Designing a minibinder against spider Dscam2

The starting design is a 90-residue minibinder that lays a helix and a sheet against a helical stretch of its target, Down syndrome cell adhesion molecule-like protein Dscam2 from Araneoidea.

Target sequence: MRVLGFWMAFRSSNSPTPMFFFISIDIMAEYPSNDVIKGPTFVNEPPNDITFLNTYGTIIPCSATGHPNPTVTWRTEDGTVVVNVPGLRHVRWDGSLDFPPFSQEDFRKDVHTAVYRCVAMNTAGILGSRDVRVRADVKFTIRHLIRKIAHDFHSETGLTNGTDPL

Starting design: LSPILAAIRQQLAKAKGPISMEIKEDPDDQESELIFKNENGEPLLTLHAERDGDDIVFILTNDQTGLEAYRFTLDPDGDMTVEPLAGANQ

In silico complex, binder last:
Amino acid sequence: MRVLGFWMAFRSSNSPTPMFFFISIDIMAEYPSNDVIKGPTFVNEPPNDITFLNTYGTIIPCSATGHPNPTVTWRTEDGTVVVNVPGLRHVRWDGSLDFPPFSQEDFRKDVHTAVYRCVAMNTAGILGSRDVRVRADVKFTIRHLIRKIAHDFHSETGLTNGTDPL
Amino acid sequence: LSPILAAIRQQLAKAKGPISMEIKEDPDDQESELIFKNENGEPLLTLHAERDGDDIVFILTNDQTGLEAYRFTLDPDGDMTVEPLAGANQ
Repeated sequence: MRVLGFWMAFRSSNSPTPMFFFISIDIMAEYPSNDVIKGPTFVNEPPNDITFLNTYGTIIPCSATGHPNPTVTWRTEDGTVVVNVPGLRHVRWDGSLDFPPFSQEDFRKDVHTAVYRCVAMNTAGILGSRDVRVRADVKFTIRHLIRKIAHDFHSETGLTNGTDPL
Repeated sequence: LSPILAAIRQQLAKAKGPISMEIKEDPDDQESELIFKNENGEPLLTLHAERDGDDIVFILTNDQTGLEAYRFTLDPDGDMTVEPLAGANQ
């Protein structure tokens, strides 16, 4: 048994159309319906390798299509669902993994130098992305480090007499 | 940065009287010094920082002996290694 589609012959203009249409359908499957279930397909799959500077942060897009619309989650290398870390990592409403800009003191290796995977899921299936190796390059500034050491020494001892550099 | 602070406290443990600090900075952020001075303005201890490739290297020098006491290396991942030098036992 075969489903036989029909073509209505359309032209841009003035075409005589003595066309006789034959419709033979095994099933009325062409009727659009939101009840059709389609497993996830990536629209934006993240790349294997992403580096970013801590001063700019990054947003790693991941999106998928399907019916019903897939939900997007993120997993670490061990399969654990990514949880938000305030100011350092969160999953956006659009499914993107967001690493906001951060100060060098807030660097966390388990967040900023880690392997992630995007997972799209609906009732029809589960789709995992390729591994996403994320690396934050921290811009350590010598000026900041030296001034912090000086500040912390002054705070602990009280031995300095107000020679604070600017 | 805790290892650097601990080494500074250790090297200044015998110092008496007020200690002042001077910072010398490079506009291009390639090097800097933190100099601890006695009440006469004489240097006691100098922490020198400079870039070494992608790392930042700190050298702690006892200014009274002229000996380098410690080297600290901060890598881009934020990990610090500590190497005692000849002056560490001074």

The binder's mostly hydrophobic face covers the target's Ile142, Leu145, Ile146, Ile149 and Phe153, with salt bridges around the edges. Residues numbered above 100 belong to the target, and the rest to the binder unless stated otherwise. All structures and outcomes here come from a prediction model, and real binding may differ. Each design is compared with the working design, the best so far, which changes only where noted.

What happens with Ile19 to Val, Ser20 to Asn, Glu25 to Gln and Leu47 to Tyr? The first two only graze the target, Glu25 pairs with Arg143 and Arg147, and Leu47 rests on Ile146 and Ile149. The design is a poorer predicted binder. Val19 gains backbone hydrogen bonds to Leu159 and Asn161, but neutral Gln25 loses the salt bridges and Tyr47 makes no lasting contact. Either loss could be responsible.

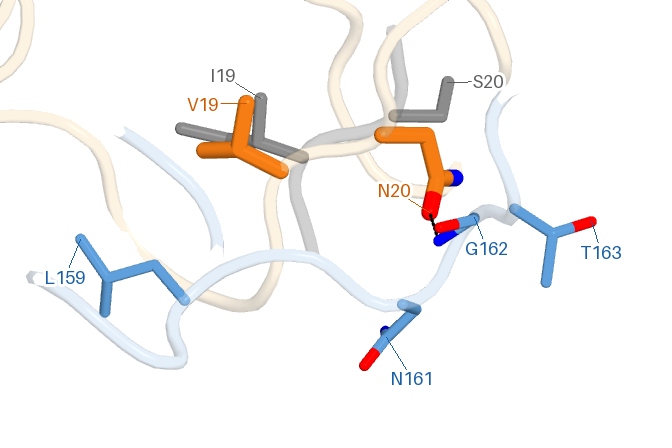
Ile19 to Val and Ser20 to Asn near Leu159, Asn161 and Gly162, with old side chains gray, new ones orange and target residues blue. These views use one predicted model apiece and draw its polar contacts as dashes; the discussion ignores those that don't recur across predictions.

What about Asp29 to Ile alone? This loop aspartate lies against Thr141 and Ile142 and hydrogen bonds to the backbone of Ile142 and Arg143. The result is a predicted loss. Ile29 has no steady contact, probably because a hydrocarbon side chain is a poor match for the exposed backbone near the start of a helix.

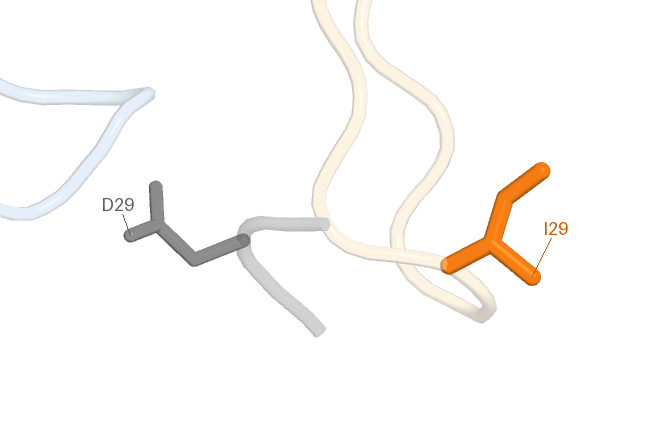
Asp29 to Ile, with the old binder laid onto the new pose and no target residue near enough to draw.

How do Glu31 to Gly, Leu47 to Val, Ala49 to Phe and Glu50 to Ile fare? Both glutamates brush Ile142, while in the third strand Leu47 meets Ile146 and Ile149 and Ala49 meets Ile146. Together they give a predicted loss. Phe49 reaches Ile142, Leu145, Ile146 and Ile149, but Val47 and Gly31 lose touch. The ring may crowd the interface, or simply fail to offset those losses.

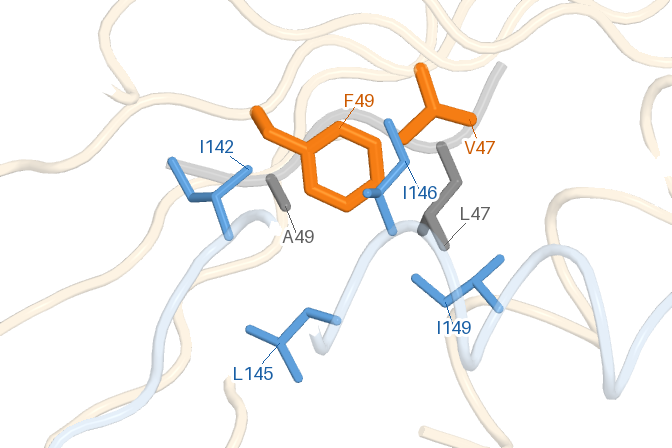
Ala49 to Phe and Leu47 to Val beside Ile142, Leu145, Ile146 and Ile149.

What comes of Glu25 to Ala, Asp26 to Glu, Glu50 to Asp and Arg51 to Trp? Glu25 holds the two arginines, Asp26 and Glu50 are marginal, and Arg51 touches Ile142 and hydrogen bonds to the Phe140 backbone. This is a poorer predicted binder. Trp51 lies against Phe140 and Ile142 without that bond, and Ala25 cannot form salt bridges, so the missing polar contacts are a plausible cause.

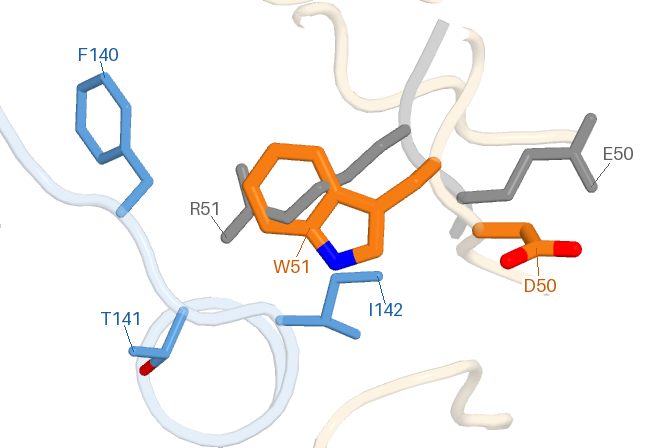
Arg51 to Trp and Glu50 to Asp near Phe140, Thr141 and Ile142.

What do Leu12 to Met and Glu25 to Asp do? Leu12, in the binder's helix, touches Phe153, and Glu25 bridges to Arg143 and Arg147. Predicted binding is about the same. Met12 loses its contact, while the shorter Asp25 still pairs with Arg147, suggesting that keeping this charge pair may be enough.

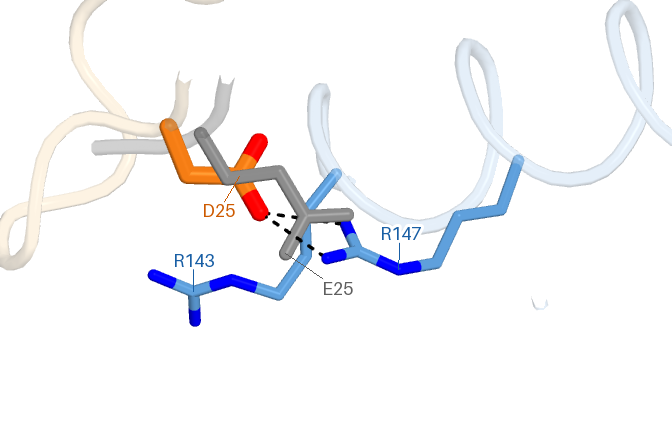
Glu25 to Asp with Arg143 and Arg147.

How does Asp77 to Phe fare alone? This loop aspartate forms a salt bridge with Arg135. The design is a better predicted binder and becomes the working design. Phe77 settles against the target's Thr51, Arg135, Ala136 and Asp137, with a backbone hydrogen bond to Thr113, and neighboring Pro76 gains a backbone bond to Val138. Covering this patch with a ring seems worth more than the salt bridge, and it removes an acid from the vicinity of Asp137.

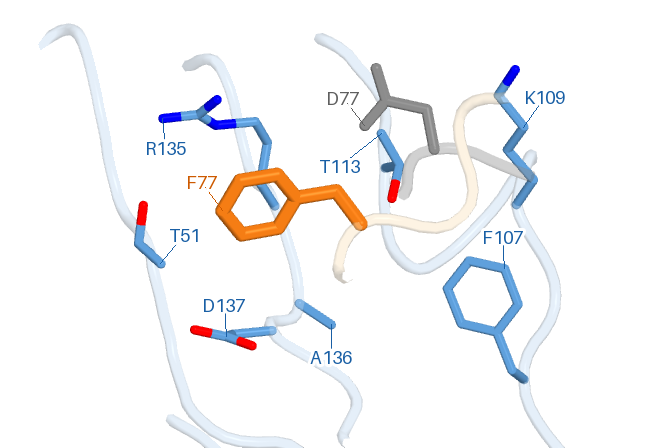
Asp77 to Phe among the target's Thr51, Thr113, Arg135, Ala136 and Asp137.

What follows from Phe77 to Tyr with Gly78 to Met? Phe77 covers the patch just described, and Gly78 skims Phe107, Lys109 and Phe140. The pair brings a predicted loss. Tyr77 covers the same patch but lacks the bond to Thr113, and Met78 contacts Phe107 and Phe140. Either the hydroxyl or the loss of a flexible glycine might unsettle the loop.

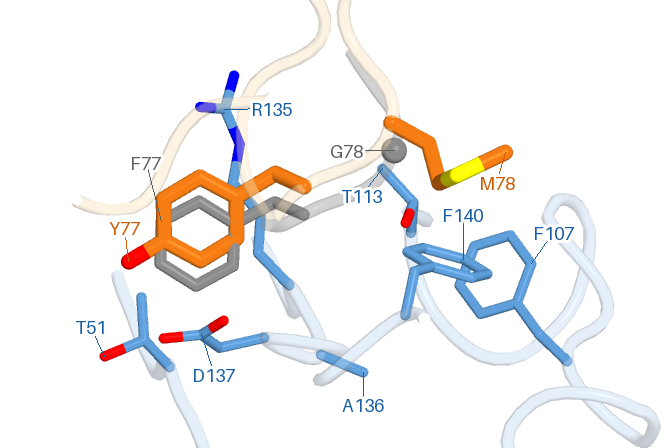
Phe77 to Tyr and Gly78 to Met near Phe107, Thr113, Arg135 and Phe140.

What about Pro18 to Ala and Asp29 to Asn? Pro18 has no steady contact, while Asp29 bonds to the backbone of Ile142 and Arg143. The prediction is essentially unchanged. Ala18 stays clear of the target and Asn29 keeps a bond to Arg143, so position 29 may need polarity more than charge.

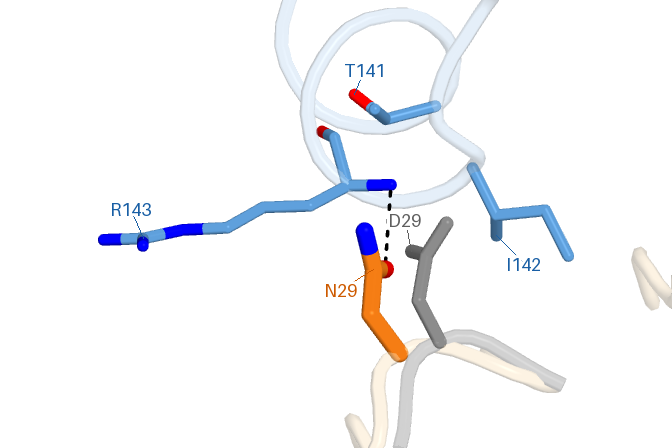
Asp29 to Asn beside Thr141, Ile142 and Arg143.

How do Ala13 to Ser, Ser32 to Ala, Leu67 to Ile and Phe77 to Asp perform? Ala13 and Leu67 make no steady contact, Ser32 grazes Ile142 and Ile146, and Phe77 covers the Arg135 patch. A poorer predicted binder results. Ala32 meets Ile146, but Asp77 holds nothing and Pro76 loses its bond to Val138. Removing the ring is the likeliest cause.

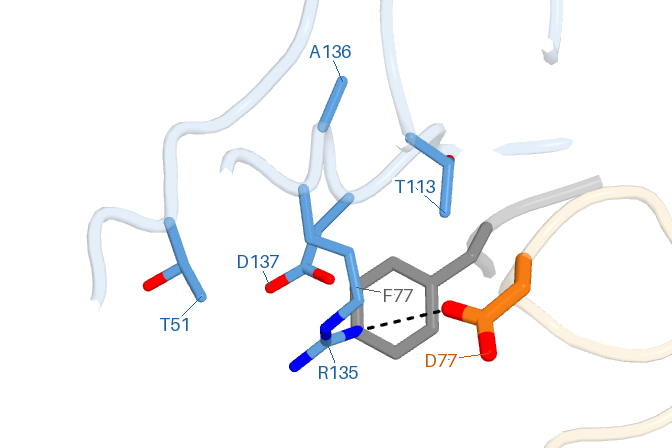
Phe77 to Asp near the target's Thr51, Thr113, Arg135, Ala136 and Asp137.

What is the effect of Ile23 to Leu with Asp29 to Glu? Ile23, in the first strand, lies against Ile146 and Arg147, and Asp29 bonds to the target's backbone. This is a predicted gain, and both substitutions enter the working design. Leu23 keeps its partners and adds Leu166, while Glu29 only brushes Ile142 and Arg143, so those backbone bonds appear dispensable. Leucine may fit better, though neither substitution is tested alone.

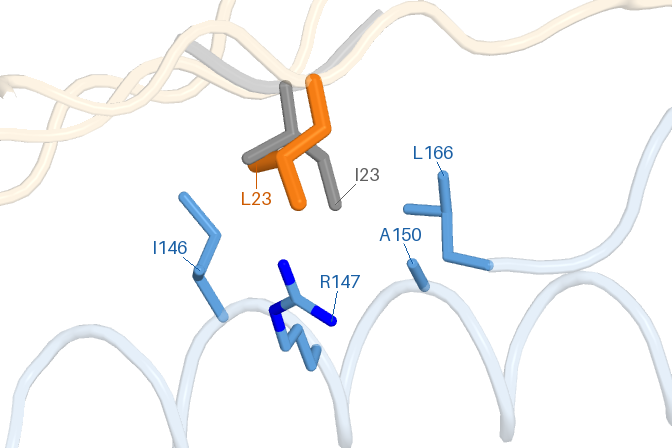
Ile23 to Leu among Ile146, Arg147, Ala150 and Leu166.

What happens with Ile8 to Leu, Arg9 to Tyr, Ala13 to Ser and Ile56 to Val? In the helix, Ile8 touches Phe153, Arg9 pairs with Glu156 and Ala13 is free, while Ile56 in the sheet meets Phe140, Thr141, Ile142 and Leu145. The set makes a better predicted binder and is carried forward as the working design. Leu8 keeps Phe153, Val56 keeps Ile142 and Leu145, and Ser13 grazes Leu159. Tyr9 trades the salt bridge for Thr157 and Leu159, and the binder's Pro18 and Ile19 engage Asn161 and Leu159 respectively. A wider hold beyond the target's helix may explain the gain, but no one substitution can be credited.

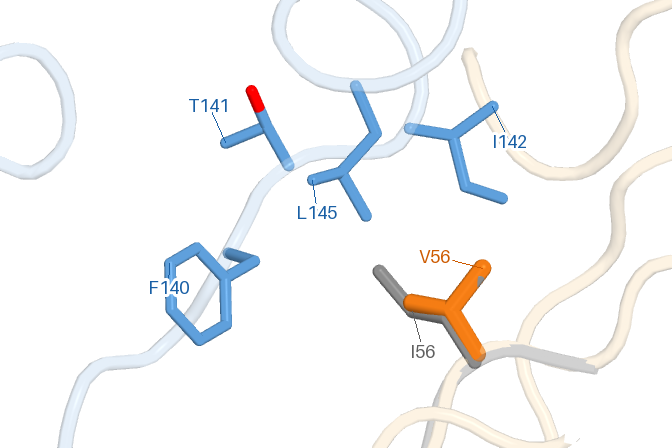
Ile56 to Val beside Phe140, Thr141, Ile142 and Leu145.

How do Leu5 to Arg and Phe77 to Lys fare? Leu5 rests on Asp152 and Phe153, and Phe77 on the Arg135 patch. The predicted loss is large. Arg5 forms salt bridges with Asp152 and Glu156 but gives up Phe153, and Lys77 puts a positive charge near Arg135. Repulsion and lost packing probably outweigh the new pairs.

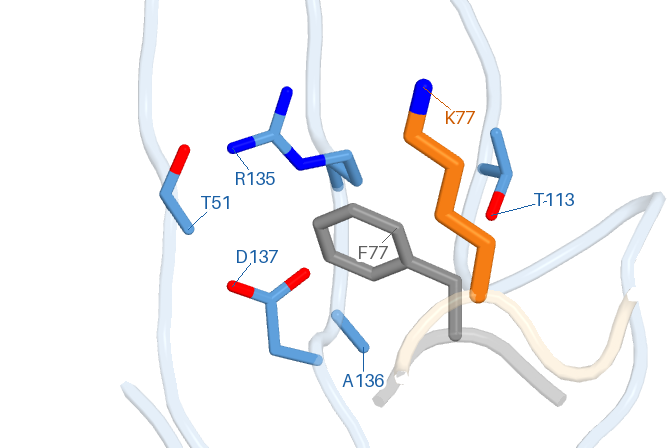
Phe77 to Lys near the target's Thr51, Thr113, Arg135, Ala136 and Asp137.

What about Leu5 to Met, Phe36 to Leu, Phe58 to Val and Pro76 to Met? Leu5 and Phe36 meet Phe153, Phe58 covers Leu145 and Ile149, and Pro76 bonds through its backbone to Val138. This is a much poorer predicted binder. Met5 and Leu36 keep their partners, but Val58 hardly reaches Leu145 and Met76 loses the bond. A gap in the hydrophobic face and a looser loop could both contribute.

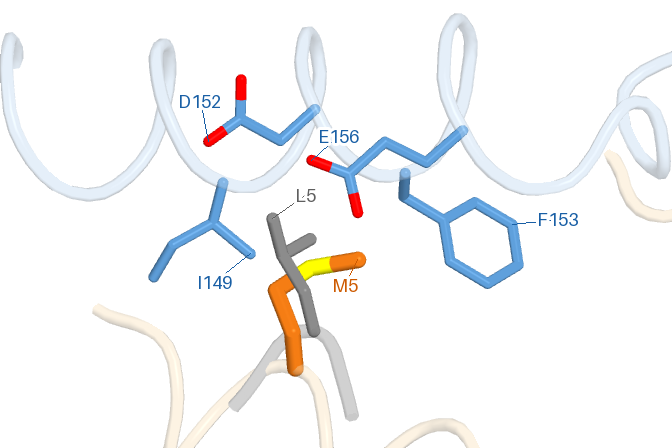
Leu5 to Met near Ile149, Asp152, Phe153 and Glu156.

What comes of Met21 to Ile with Phe77 to Asp? Met21 lies against Ala150, Phe153 and Pro165, and Phe77 covers its patch. A large predicted loss follows. Ile21 keeps the same partners, whereas Asp77 regains the Arg135 salt bridge but sits near the like-charged Asp137. That points to position 77, without clearing Ile21.

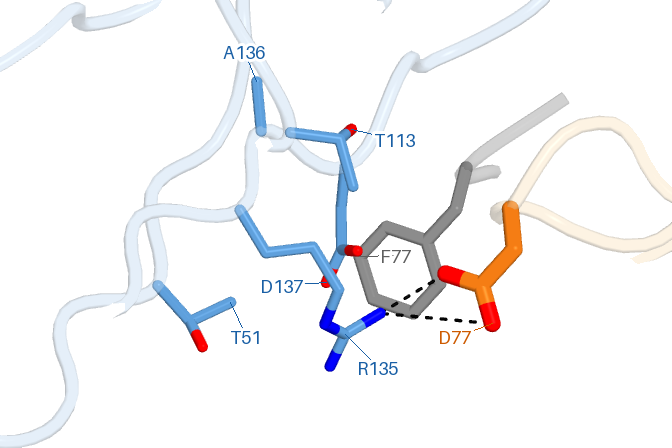
Phe77 to Asp with Arg135, Ala136 and Asp137.

What do Ala6 to Pro, Leu23 to Ile, Ser32 to Ala and Phe77 to Asp do? Ala6 makes no steady contact, Leu23 meets Ile146, Arg147 and Leu166, Ser32 grazes Ile142 and Ile146, and Phe77 lies against Arg135 and its neighbors. The design is a far poorer predicted binder. Ile23 keeps its partners and Ala32 meets Ile146, but Asp77 only skims the patch. The missing ring probably matters, and proline may also distort the binder's helix.

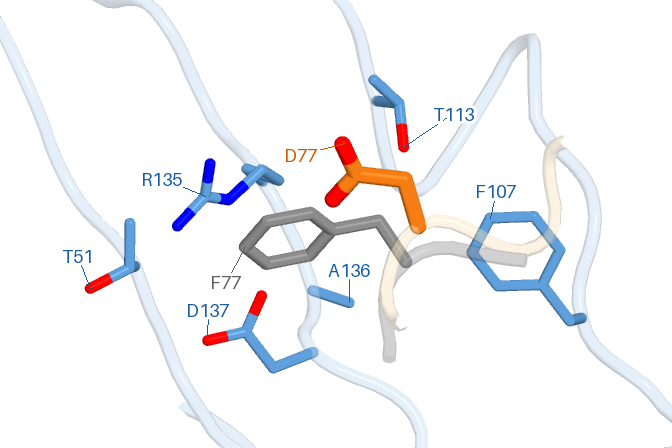
Phe77 to Asp near Phe107, Thr113, Arg135 and Ala136.

How do Glu25 to Leu and Phe77 to Leu perform? Glu25 now pairs only with Arg147, and Phe77 spans the Arg135 patch. They bring a large predicted loss. Leu25 lies along Arg143, Ile146 and Arg147 with no charge to offer, and Leu77 touches only Thr113. Hydrophobicity alone seems to replace neither the acid nor the broad ring.

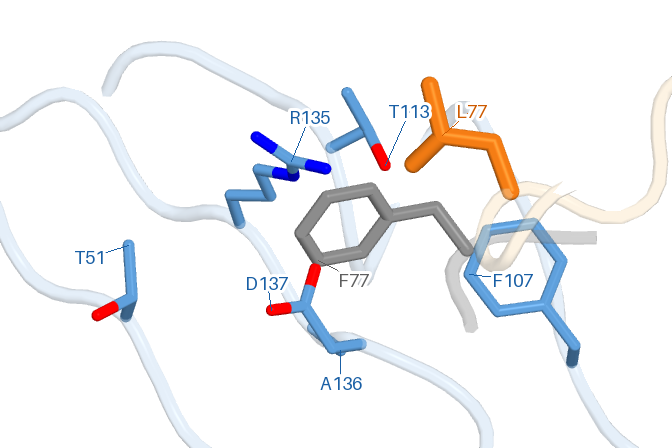
Phe77 to Leu near Phe107, Thr113, Arg135 and Asp137.

What is the effect of Met21 to Lys with Ala49 to Phe? Met21 meets Ala150, Phe153 and Pro165, and Ala49 only brushes Ile142 and Ile146. The outcome is a predicted loss. Lys21 bonds to the Ala150 backbone but leaves Phe153 and Pro165, and Ile19 loses Leu159. Phe49 again reaches the hydrophobic side of the target's helix. A charge in a nonpolar site, or crowding by the ring, may be to blame.

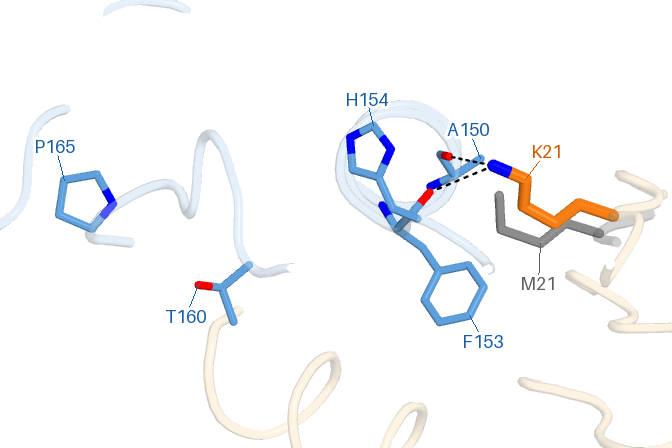
Met21 to Lys near Ala150, Phe153, His154 and Pro165.

What happens with Tyr9 to Ala, Glu31 to Val, Leu34 to Ala and Phe36 to Tyr? Tyr9 covers Thr157 and Leu159, Glu31 grazes Ile142, Leu34 meets Ile146 and Ala150, and Phe36 meets Phe153. This design is a much poorer predicted binder. Val31 and Tyr36 keep similar contacts, but both alanines scarcely reach the target, so lost hydrophobic bulk is the likely reason.

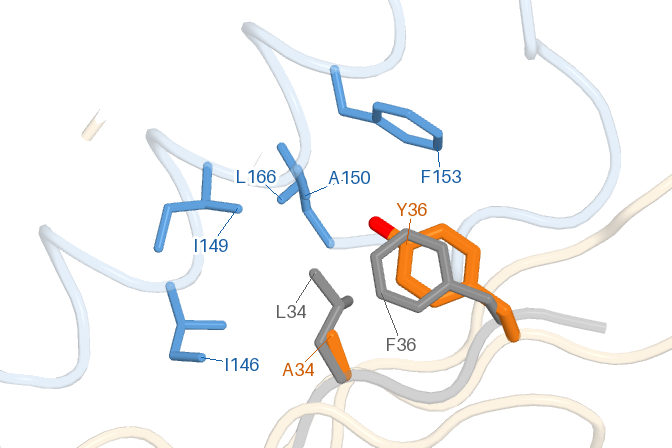
Leu34 to Ala and Phe36 to Tyr near Ile146, Ala150 and Phe153.

The best design overall carries Ile8 to Leu, Arg9 to Tyr, Ala13 to Ser, Ile23 to Leu, Asp29 to Glu, Ile56 to Val and Asp77 to Phe. It is a far better predicted binder than the start, and its modelled interface is confident.

Final design: LSPILAALYQQLSKAKGPISMELKEDPDEQESELIFKNENGEPLLTLHAERDGDDVVFILTNDQTGLEAYRFTLDPFGDMTVEPLAGANQ

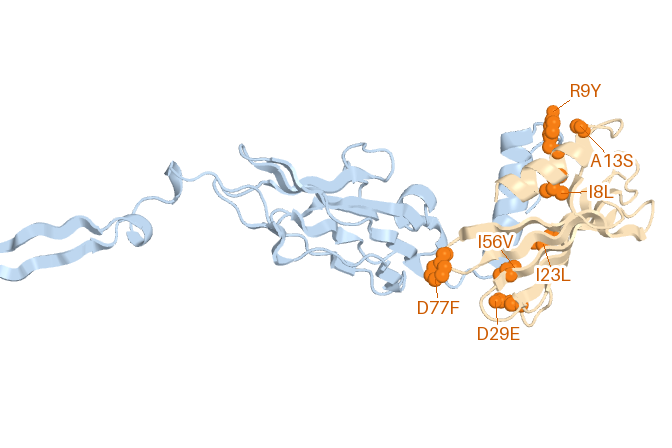
The whole final complex, with the target pale blue, the binder pale orange and side chains that differ from the start as orange spheres.

The predictions favor a continuous hydrophobic face against the target's helix: Leu5, Leu8, Met21 and Phe36 around Phe153, Leu23 and Leu34 on Ile146, and Leu47, Val56 and Phe58 along Ile142, Leu145 and Ile149. At one end they favor Phe77 on the Arg135 patch, the only gain traced to a single substitution, with Pro76 and Gly78 left beside it. At the other, Tyr9 and Ile19 reach Leu159. The rim seems to want an acid at 25 for Arg147, a polar residue at 29, and Arg51 for the Phe140 backbone.

They disfavor isoleucine at 29 and, on evidence drawn mostly from combined substitutions, replacing Phe77, shrinking Leu34, Leu47 or Phe58, enlarging Ala49, and putting charges at 5 or 21.